Side-chain substitutions in a minibinder designed against a glyoxalase-like protein

The starting design was an 89-residue minibinder that sat with its first helix and third strand against a glyoxalase-like domain-containing protein from Actinomycetes. All structures were computed, and every statement about binding is a prediction drawn from a modelled interface, not a measurement.

Target sequence: MKGAFVLANNPGLYRQIEAVLVPAGGRTAADQTVQVEDKSGFLFTVFGVIGPEHDLRAAPTDVRGDVSGLDQSTATACWVECRSEALFVRWVRAIASRRPDPTWVLDGDGVLWSADSLDASGLVL

Starting design: NRRRRLRREILRLILRNLIRAILKDDGDDDEVDEIAERITDSIIEELDSGDDDVIVEVDVIVTNNSGDSLRLRIKRYNDDDVQIRYERI

Co-folded model of the target and the binder:
Amino acid sequence: MKGAFVLANNPGLYRQIEAVLVPAGGRTAADQTVQVEDKSGFLFTVFGVIGPEHDLRAAPTDVRGDVSGLDQSTATACWVECRSEALFVRWVRAIASRRPDPTWVLDGDGVLWSADSLDASGLVL
Amino acid sequence: NRRRRLRREILRLILRNLIRAILKDDGDDDEVDEIAERITDSIIEELDSGDDDVIVEVDVIVTNNSGDSLRLRIKRYNDDDVQIRYERI
């Protein structure tokens, strides 16, 4: 699967994402799962249940933007399945703009990004 | 490969949770978990049946005792690139 983690200090992260995506045509099928499709047929799917064994607490390999506010030891994470870097950046920026708290991304290479520093050419899904 | 192993664990978790959601009222939690795991294993086995450069599509309908259905259409483009599309019917 191609994708990345979206992180926040707020335990309501999934519900805040769902509140952005459902009005935009996102569809749910299971607890903490929402999927939206763009005009080209690319999918952006968010899962709030990612299991306790994920290594979200390890030091990132690199940092982009301001990550000083993230409490990585206790952060809430959602997994995002997405095959398009441009679509991923567009939705995560939209989500971040509608959330009251900061939003971060941990990508496939272990790079930790602030949402406002996301760059589709550098992001690894 | 740590990245590939992590993403396989996520794929299994997602499939199991989607299937559990449609079956949640068909039995107790242990029964539902066992069925969801068996269906997940069958899907993964089918996805892995093709060569690395062959697109594999799995189209599964899971129906509960009340007659509600979940359709899963899973497309594997390669070992690292799997997409899940779902629909409640």

Along the binder's helix, Arg2 formed a salt bridge with target Asp55, while Leu6, Ile10, Leu11 and Ile14 covered a nonpolar patch of target Met1, Phe5, Phe47 and Trp79. The binder's third strand, running from Asp81 to Arg88, met the target's strands through hydrogen bonds, packing and salt bridges. Each mutant was made from the running best, initially this design, and compared with it.

Arg7Asn/Gln83Glu was predicted to be harmful. In the binder's helix, Arg7 had hydrogen-bonded to the backbone of target Met1, Gly3 and Leu125, whereas the shorter asparagine reached only Met1. On the strand, Glu83 rested against target Leu43 and Arg83 as glutamine had. The lost bonds offered a possible explanation, but the substitutions were not separated.

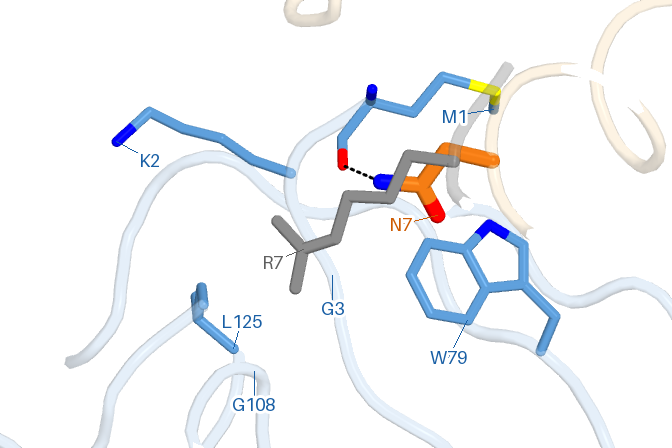
Binder Arg7Asn near target Met1, Gly3 and Leu125, with the old side chain gray, the new one orange and target residues blue. The close-ups each come from a single predicted structure, whose polar contacts are dashed; the discussion ignores those that don't recur across predictions.

Arg3Gln/Arg88Lys was predicted to be neutral. Gln3 gave up the helix's hydrogen bond from this position to the backbone of target Leu125, and Lys88 lost arginine's hold on target Ala29. These contacts, at opposite margins of the interface, appeared dispensable.

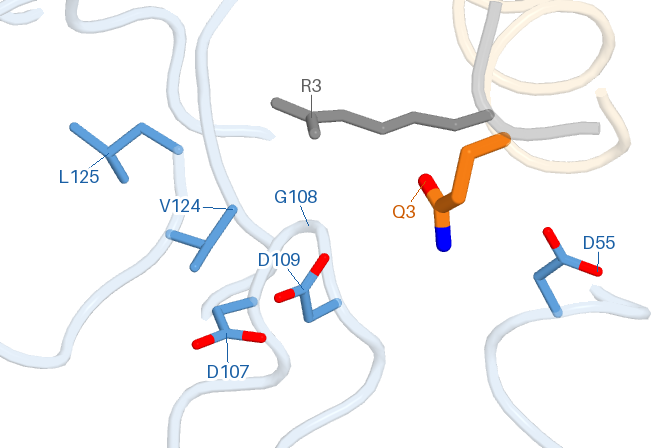
Binder Arg3Gln beside target Asp55, Gly108 and Leu125.

Arg7Asn/Leu18Ala left predicted binding essentially unchanged. Asn7 again bonded only to target Met1, and helix position 18, already in marginal contact, now merely grazed target Ala30. Binder Arg3 gained a hydrogen bond to the backbone of target Gly108, and Tyr86 traded some contacts for others. These shifts may have compensated, so losing Arg7 did not invariably carry a net cost.

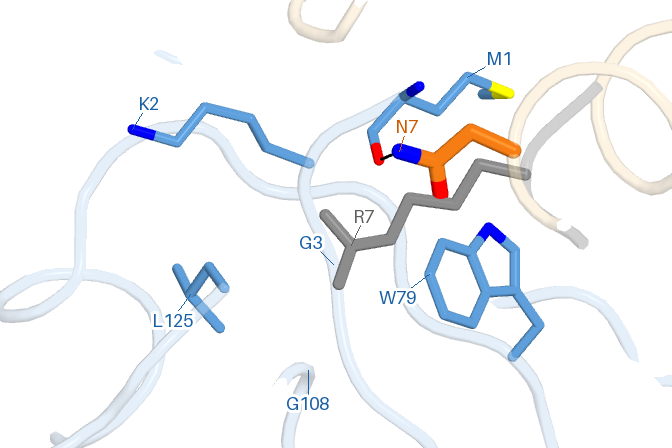
Binder Arg7Asn with target Met1, Gly3, Trp79 and Leu125.

With Arg7Ile alone, predicted binding was weaker. Isoleucine still lay against target Met1, but its hydrocarbon side chain could donate no hydrogen bonds. Binder Arg3 picked up bonds to target Met1 and Gly108, while the third strand lost bonds to target Gln35 and Arg27. Nonpolar contact seemed a poor replacement for a donor here.

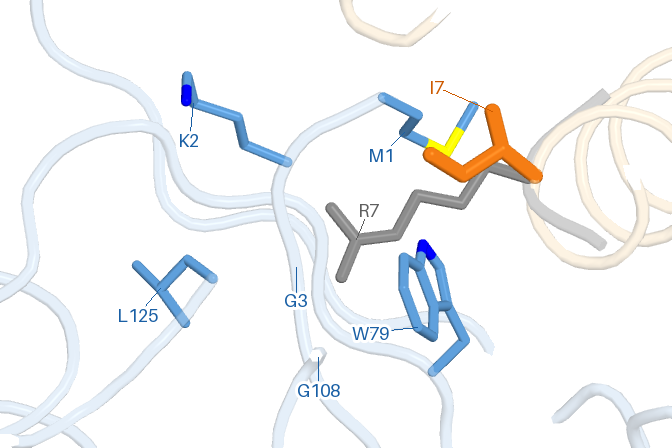
Binder Arg7Ile near target Met1, Lys2 and Gly3.

Asp81His/Ile84Val was predicted to be strongly deleterious. His81 stayed against target Lys2 but lost aspartate's salt bridge to target Arg83. Val84 no longer packed against target Met1 or made the backbone hydrogen bonds to Gln35 and Glu81, and binder Arg2 lost its salt bridge. The third strand had apparently loosened, through either substitution or both.

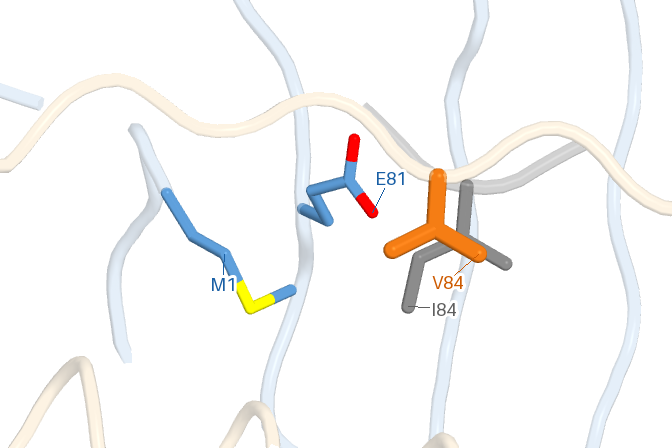
Binder Ile84Val beside target Met1 and Glu81.

Leu11Ile/Asn17Glu was predicted to be harmful. Both lay in the helix, where Ile11 kept leucine's contact with target Met1 and Glu17, like asparagine, only brushed target Ala30. Binder Leu6 slipped off target Phe5, but the contacts gave no clear explanation.

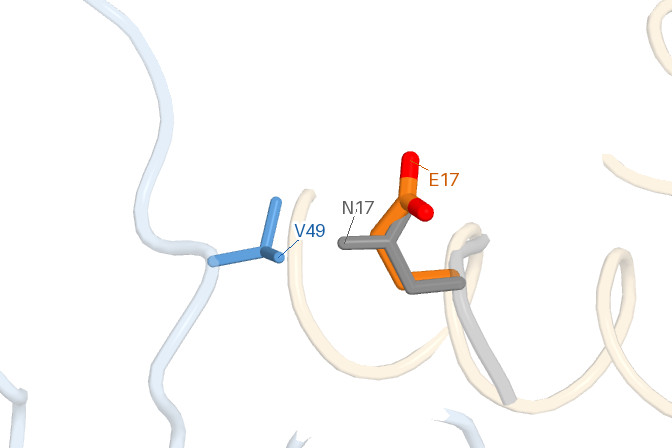
Binder Asn17Glu near target Val49.

Arg3Lys/Ala21Gly was predicted to be beneficial and became the running best. Lys3 rested on target Gly108 instead of bonding to Leu125, and Gly21 lacked the methyl group that had pressed against target Ala30. Binder Asn17 gained a hydrogen bond to the backbone of target Asp31, and Val82 reached Met1, although Arg88 lost its bond to Ala29. The helix may have settled into a better position, but neither substitution could be credited alone.

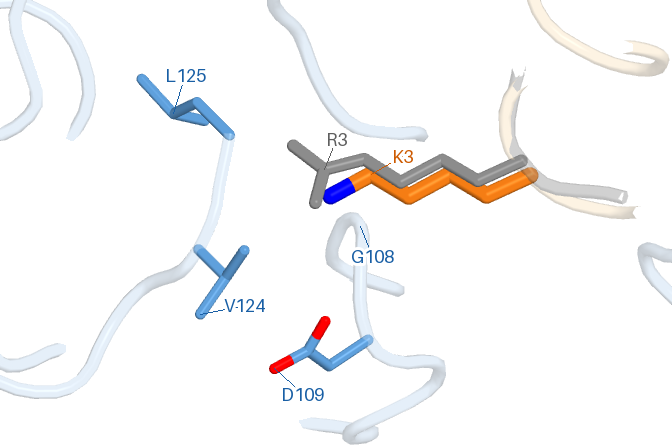
Binder Arg3Lys with target Gly108, Asp109 and Leu125.

Glu9Leu was predicted to be harmless, without offering a gain. Glutamate at this helix position had made no lasting contact, while leucine lay against target Pro52. A small nonpolar contact with this loop seemed to be worth little.

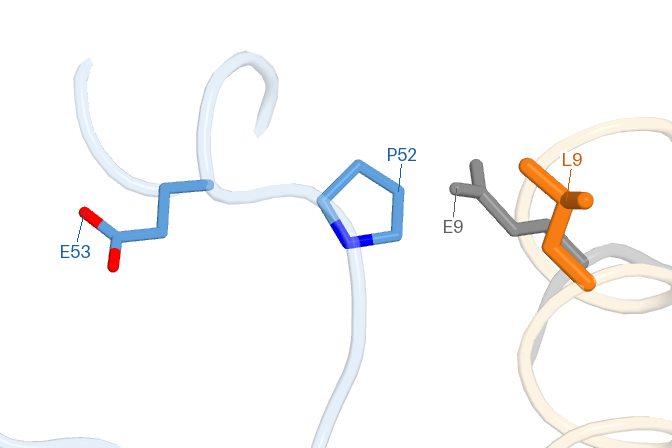
Binder Glu9Leu beside target Pro52 and Glu53.

Predicted binding was weaker for Arg7Lys/Gln83Ser. In the running best, Arg7 bonded to the backbone of target Met1 and Gly3 and lay against Trp79. Lysine preserved the charge but, lacking the broad, flat guanidinium group, engaged only Met1. Serine was too short to keep glutamine's packing against target Leu43 and Arg83, so either loss could have contributed.

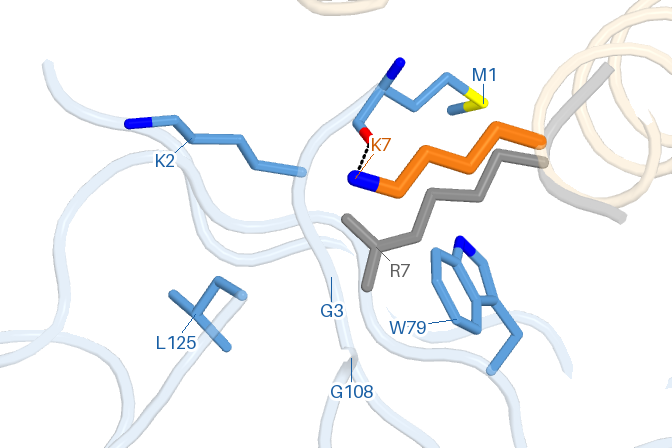
Binder Arg7Lys near target Met1, Gly3 and Trp79.

Asn17Gly was predicted to be deleterious. Removing the amide removed the binder's hydrogen bond to the backbone of target Asp31 and left only a faint contact with Ala30. That loss probably mattered, and glycine's flexibility may also have destabilized the helix.

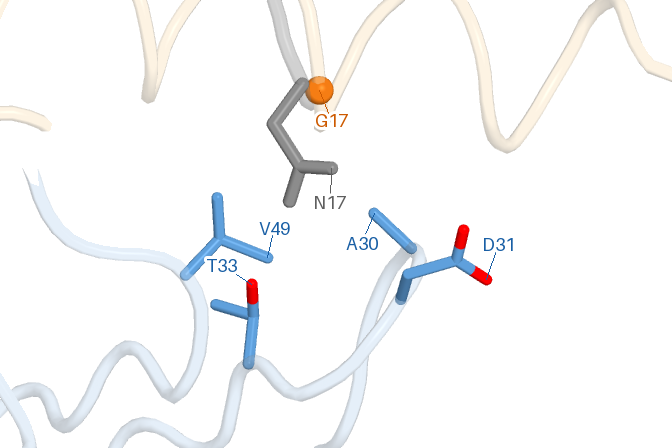
Binder Asn17Gly with target Ala30, Asp31 and Val49.

Gly21Ser also weakened predicted binding. Serine packed against target Ala30, which glycine had scarcely reached, and binder Lys24 gained a salt bridge to target Asp31. However, binder Leu18 left target Thr33, Tyr86 left Thr28, and Glu9 came near the like-charged target Asp55. Even a small side chain here seemed to nudge the helix out of place.

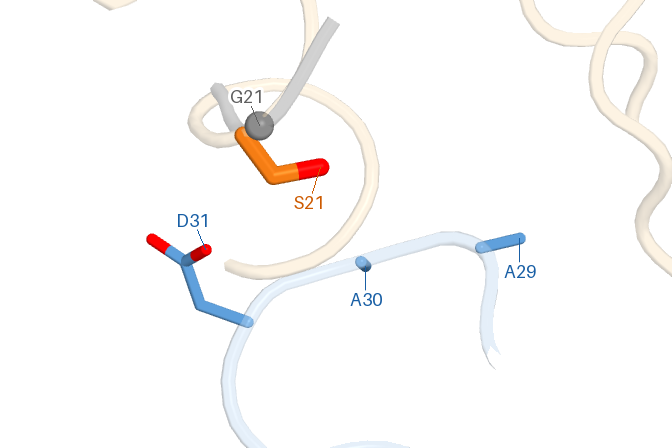
Binder Gly21Ser beside target Ala29, Ala30 and Asp31.

Leu6Arg/Gly21Ala was predicted to be harmful. Arg6 exchanged leucine's packing on target His54 for a salt bridge with Asp55, and Ala21 restored the contact with target Ala30. Binder Leu18 and Tyr86 lost the same contacts as with Ser21, which suggested crowding at position 21, although a cost from Arg6 could not be excluded.

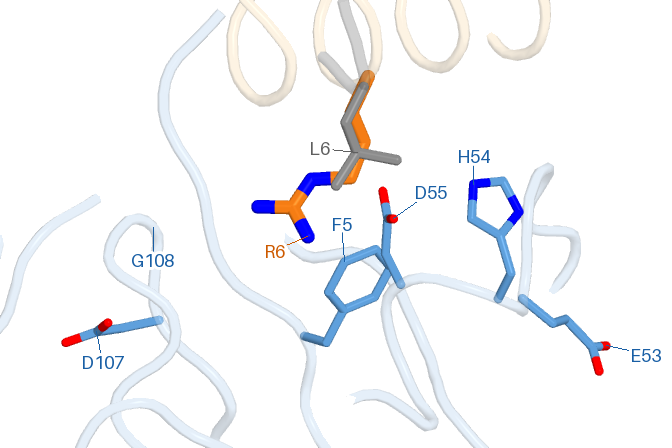
Binder Leu6Arg near target Phe5, His54 and Asp55.

For Arg7Glu, predicted binding was much weaker. Glutamate touched target Met1 but lost the backbone hydrogen bonds and the packing on Trp79. A carboxylate cannot donate to carbonyl oxygens and tends to be repelled by them, which may explain why it fared worse than a nonpolar replacement had.

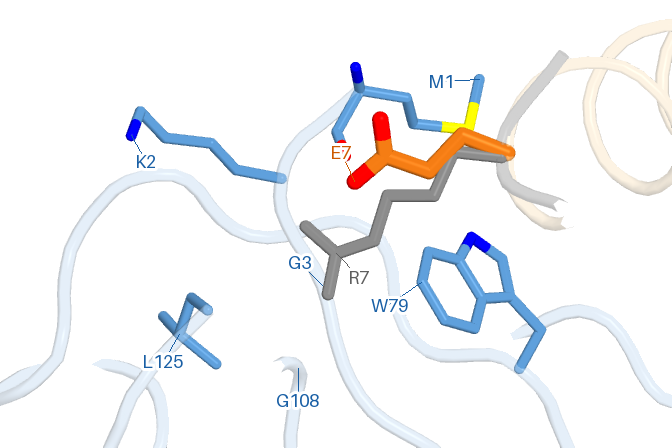
Binder Arg7Glu with target Met1, Gly3 and Trp79.

Leu6Phe/Ile84Ala was predicted to be very harmful. Phe6 left target His54 for the aromatic Phe5 and Trp79, while binder Arg7 lost Trp79 and Gly3, perhaps displaced by the ring. Ala84 kept its backbone bond to target Gln35 but lost Glu81 and the packing on Met1. Both mutants that shortened Ile84 had thus fared badly, though each carried another substitution.

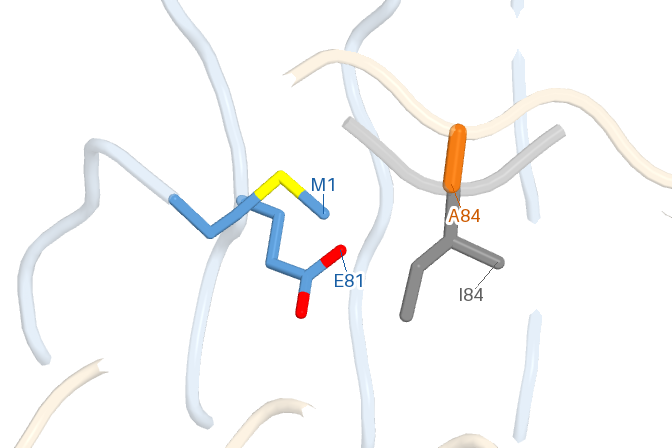
Binder Ile84Ala beside target Met1 and Glu81.

Leu13His/Lys75Thr was predicted to be helpful and was carried forward. Leucine in the helix had only skimmed target Gly51, whereas histidine lay along the loop of Val49, Ile50 and Gly51. Its ring can both pack and hydrogen-bond, which suits exposed backbone. Position 75, in the second strand, made no persistent contact before or after, so His13 was the likelier contributor, though it was not tested alone.

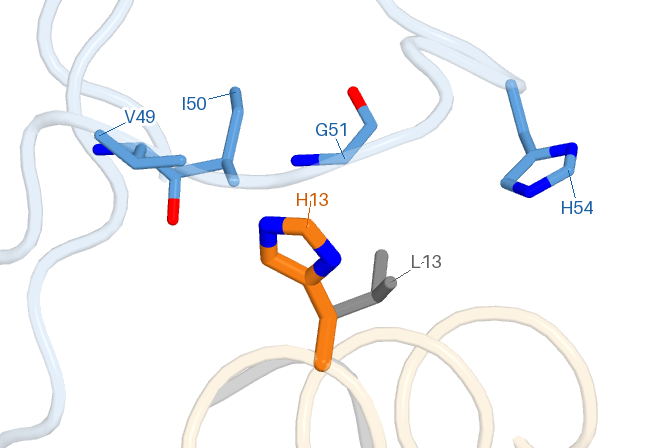
Binder Leu13His near target Val49, Ile50 and Gly51.

With Ile14Asn, predicted binding was stronger, and the mutant became the running best. Asparagine kept isoleucine's contact with target Phe47 but released Met1. Binder Leu18 now reached Phe47 and Tyr86 packed against target Arg27, while Ile10 left Phe5. Since the amide showed no new hydrogen bond to the target, the gain may have come from neighbours repacking around an unbranched β-carbon.

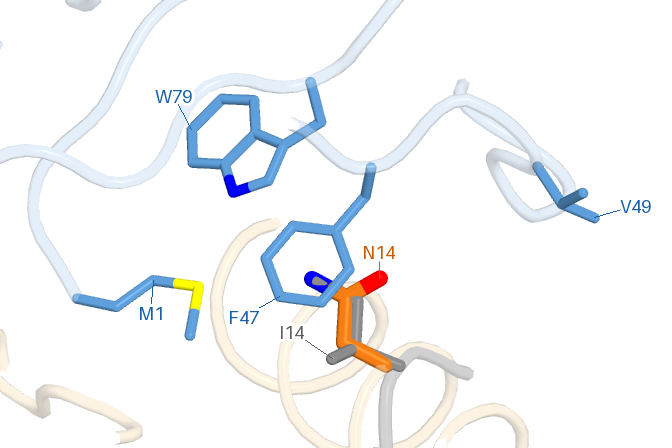
Binder Ile14Asn with target Met1, Phe47, Val49 and Trp79.

Lys3Arg/Asp81Lys was predicted to be strongly deleterious. Arg3 kept lysine's contacts with target Gly108 and added a salt bridge to Asp109. Lys81, however, lost the salt bridge to target Arg83 and placed a positive charge beside target Lys2, while binder Arg7 lost Gly3 and Trp79. The charge reversal was the more plausible cause, although it was not isolated.

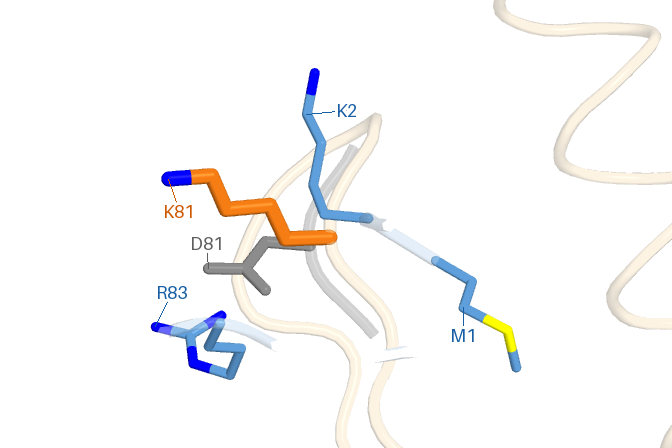
Binder Asp81Lys beside target Met1, Lys2 and Arg83.

The best design overall carried Arg3Lys/Leu13His/Ile14Asn/Ala21Gly/Lys75Thr. Its predicted binding was much stronger than that of the starting design, and its interface was modelled with confidence.

Final design: NRKRRLRREILRHNLRNLIRGILKDDGDDDEVDEIAERITDSIIEELDSGDDDVIVEVDVIVTNNSGDSLRLRITRYNDDDVQIRYERI

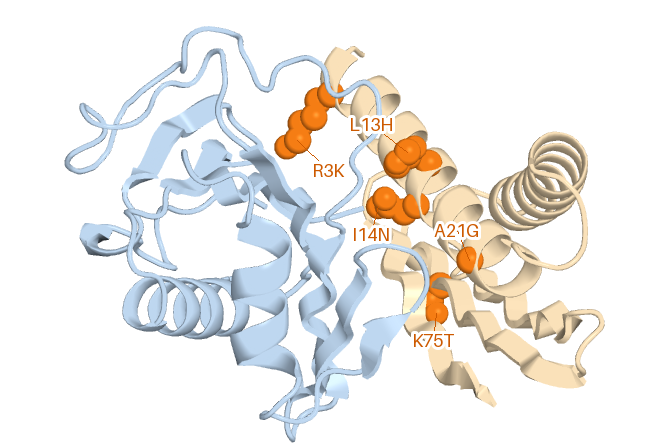
The final complex, with the target pale blue, the binder pale orange and the side chains that differ from the start as orange spheres.

The predictions favored a binder that satisfied the target's exposed backbone and enclosed its Met1. On the helix, this meant a long hydrogen-bond donor, Arg7, for target Met1 and Gly3, with nonpolar Ile10 and Leu11 around Met1. Histidine at position 13 bonded to the backbone of target Val49 and Gly51 in the final model, and Asn14 and Leu18 shared target Phe47. Asparagine was preferred to glycine at position 17, although its bond to Asp31 was not evident in the final model, and glycine suited position 21, opposite target Ala30.

On the strand, the predictions favored an acidic Asp81 facing target Lys2 and Arg83, and Ile84 with its backbone bonded to target Gln35 and Glu81, though both preferences rested on paired substitutions. Basic Arg85 at target Glu37 and aromatic Tyr86 across target Arg27 to Gln35 also carried the interface but were never varied. The changes to avoid were an acidic or nonpolar residue at position 7, added bulk at 21 and, less certainly, loss of the negative charge at 81 or a smaller side chain at 84. Mutants that gained a peripheral salt bridge while losing these features were still predicted to bind more weakly.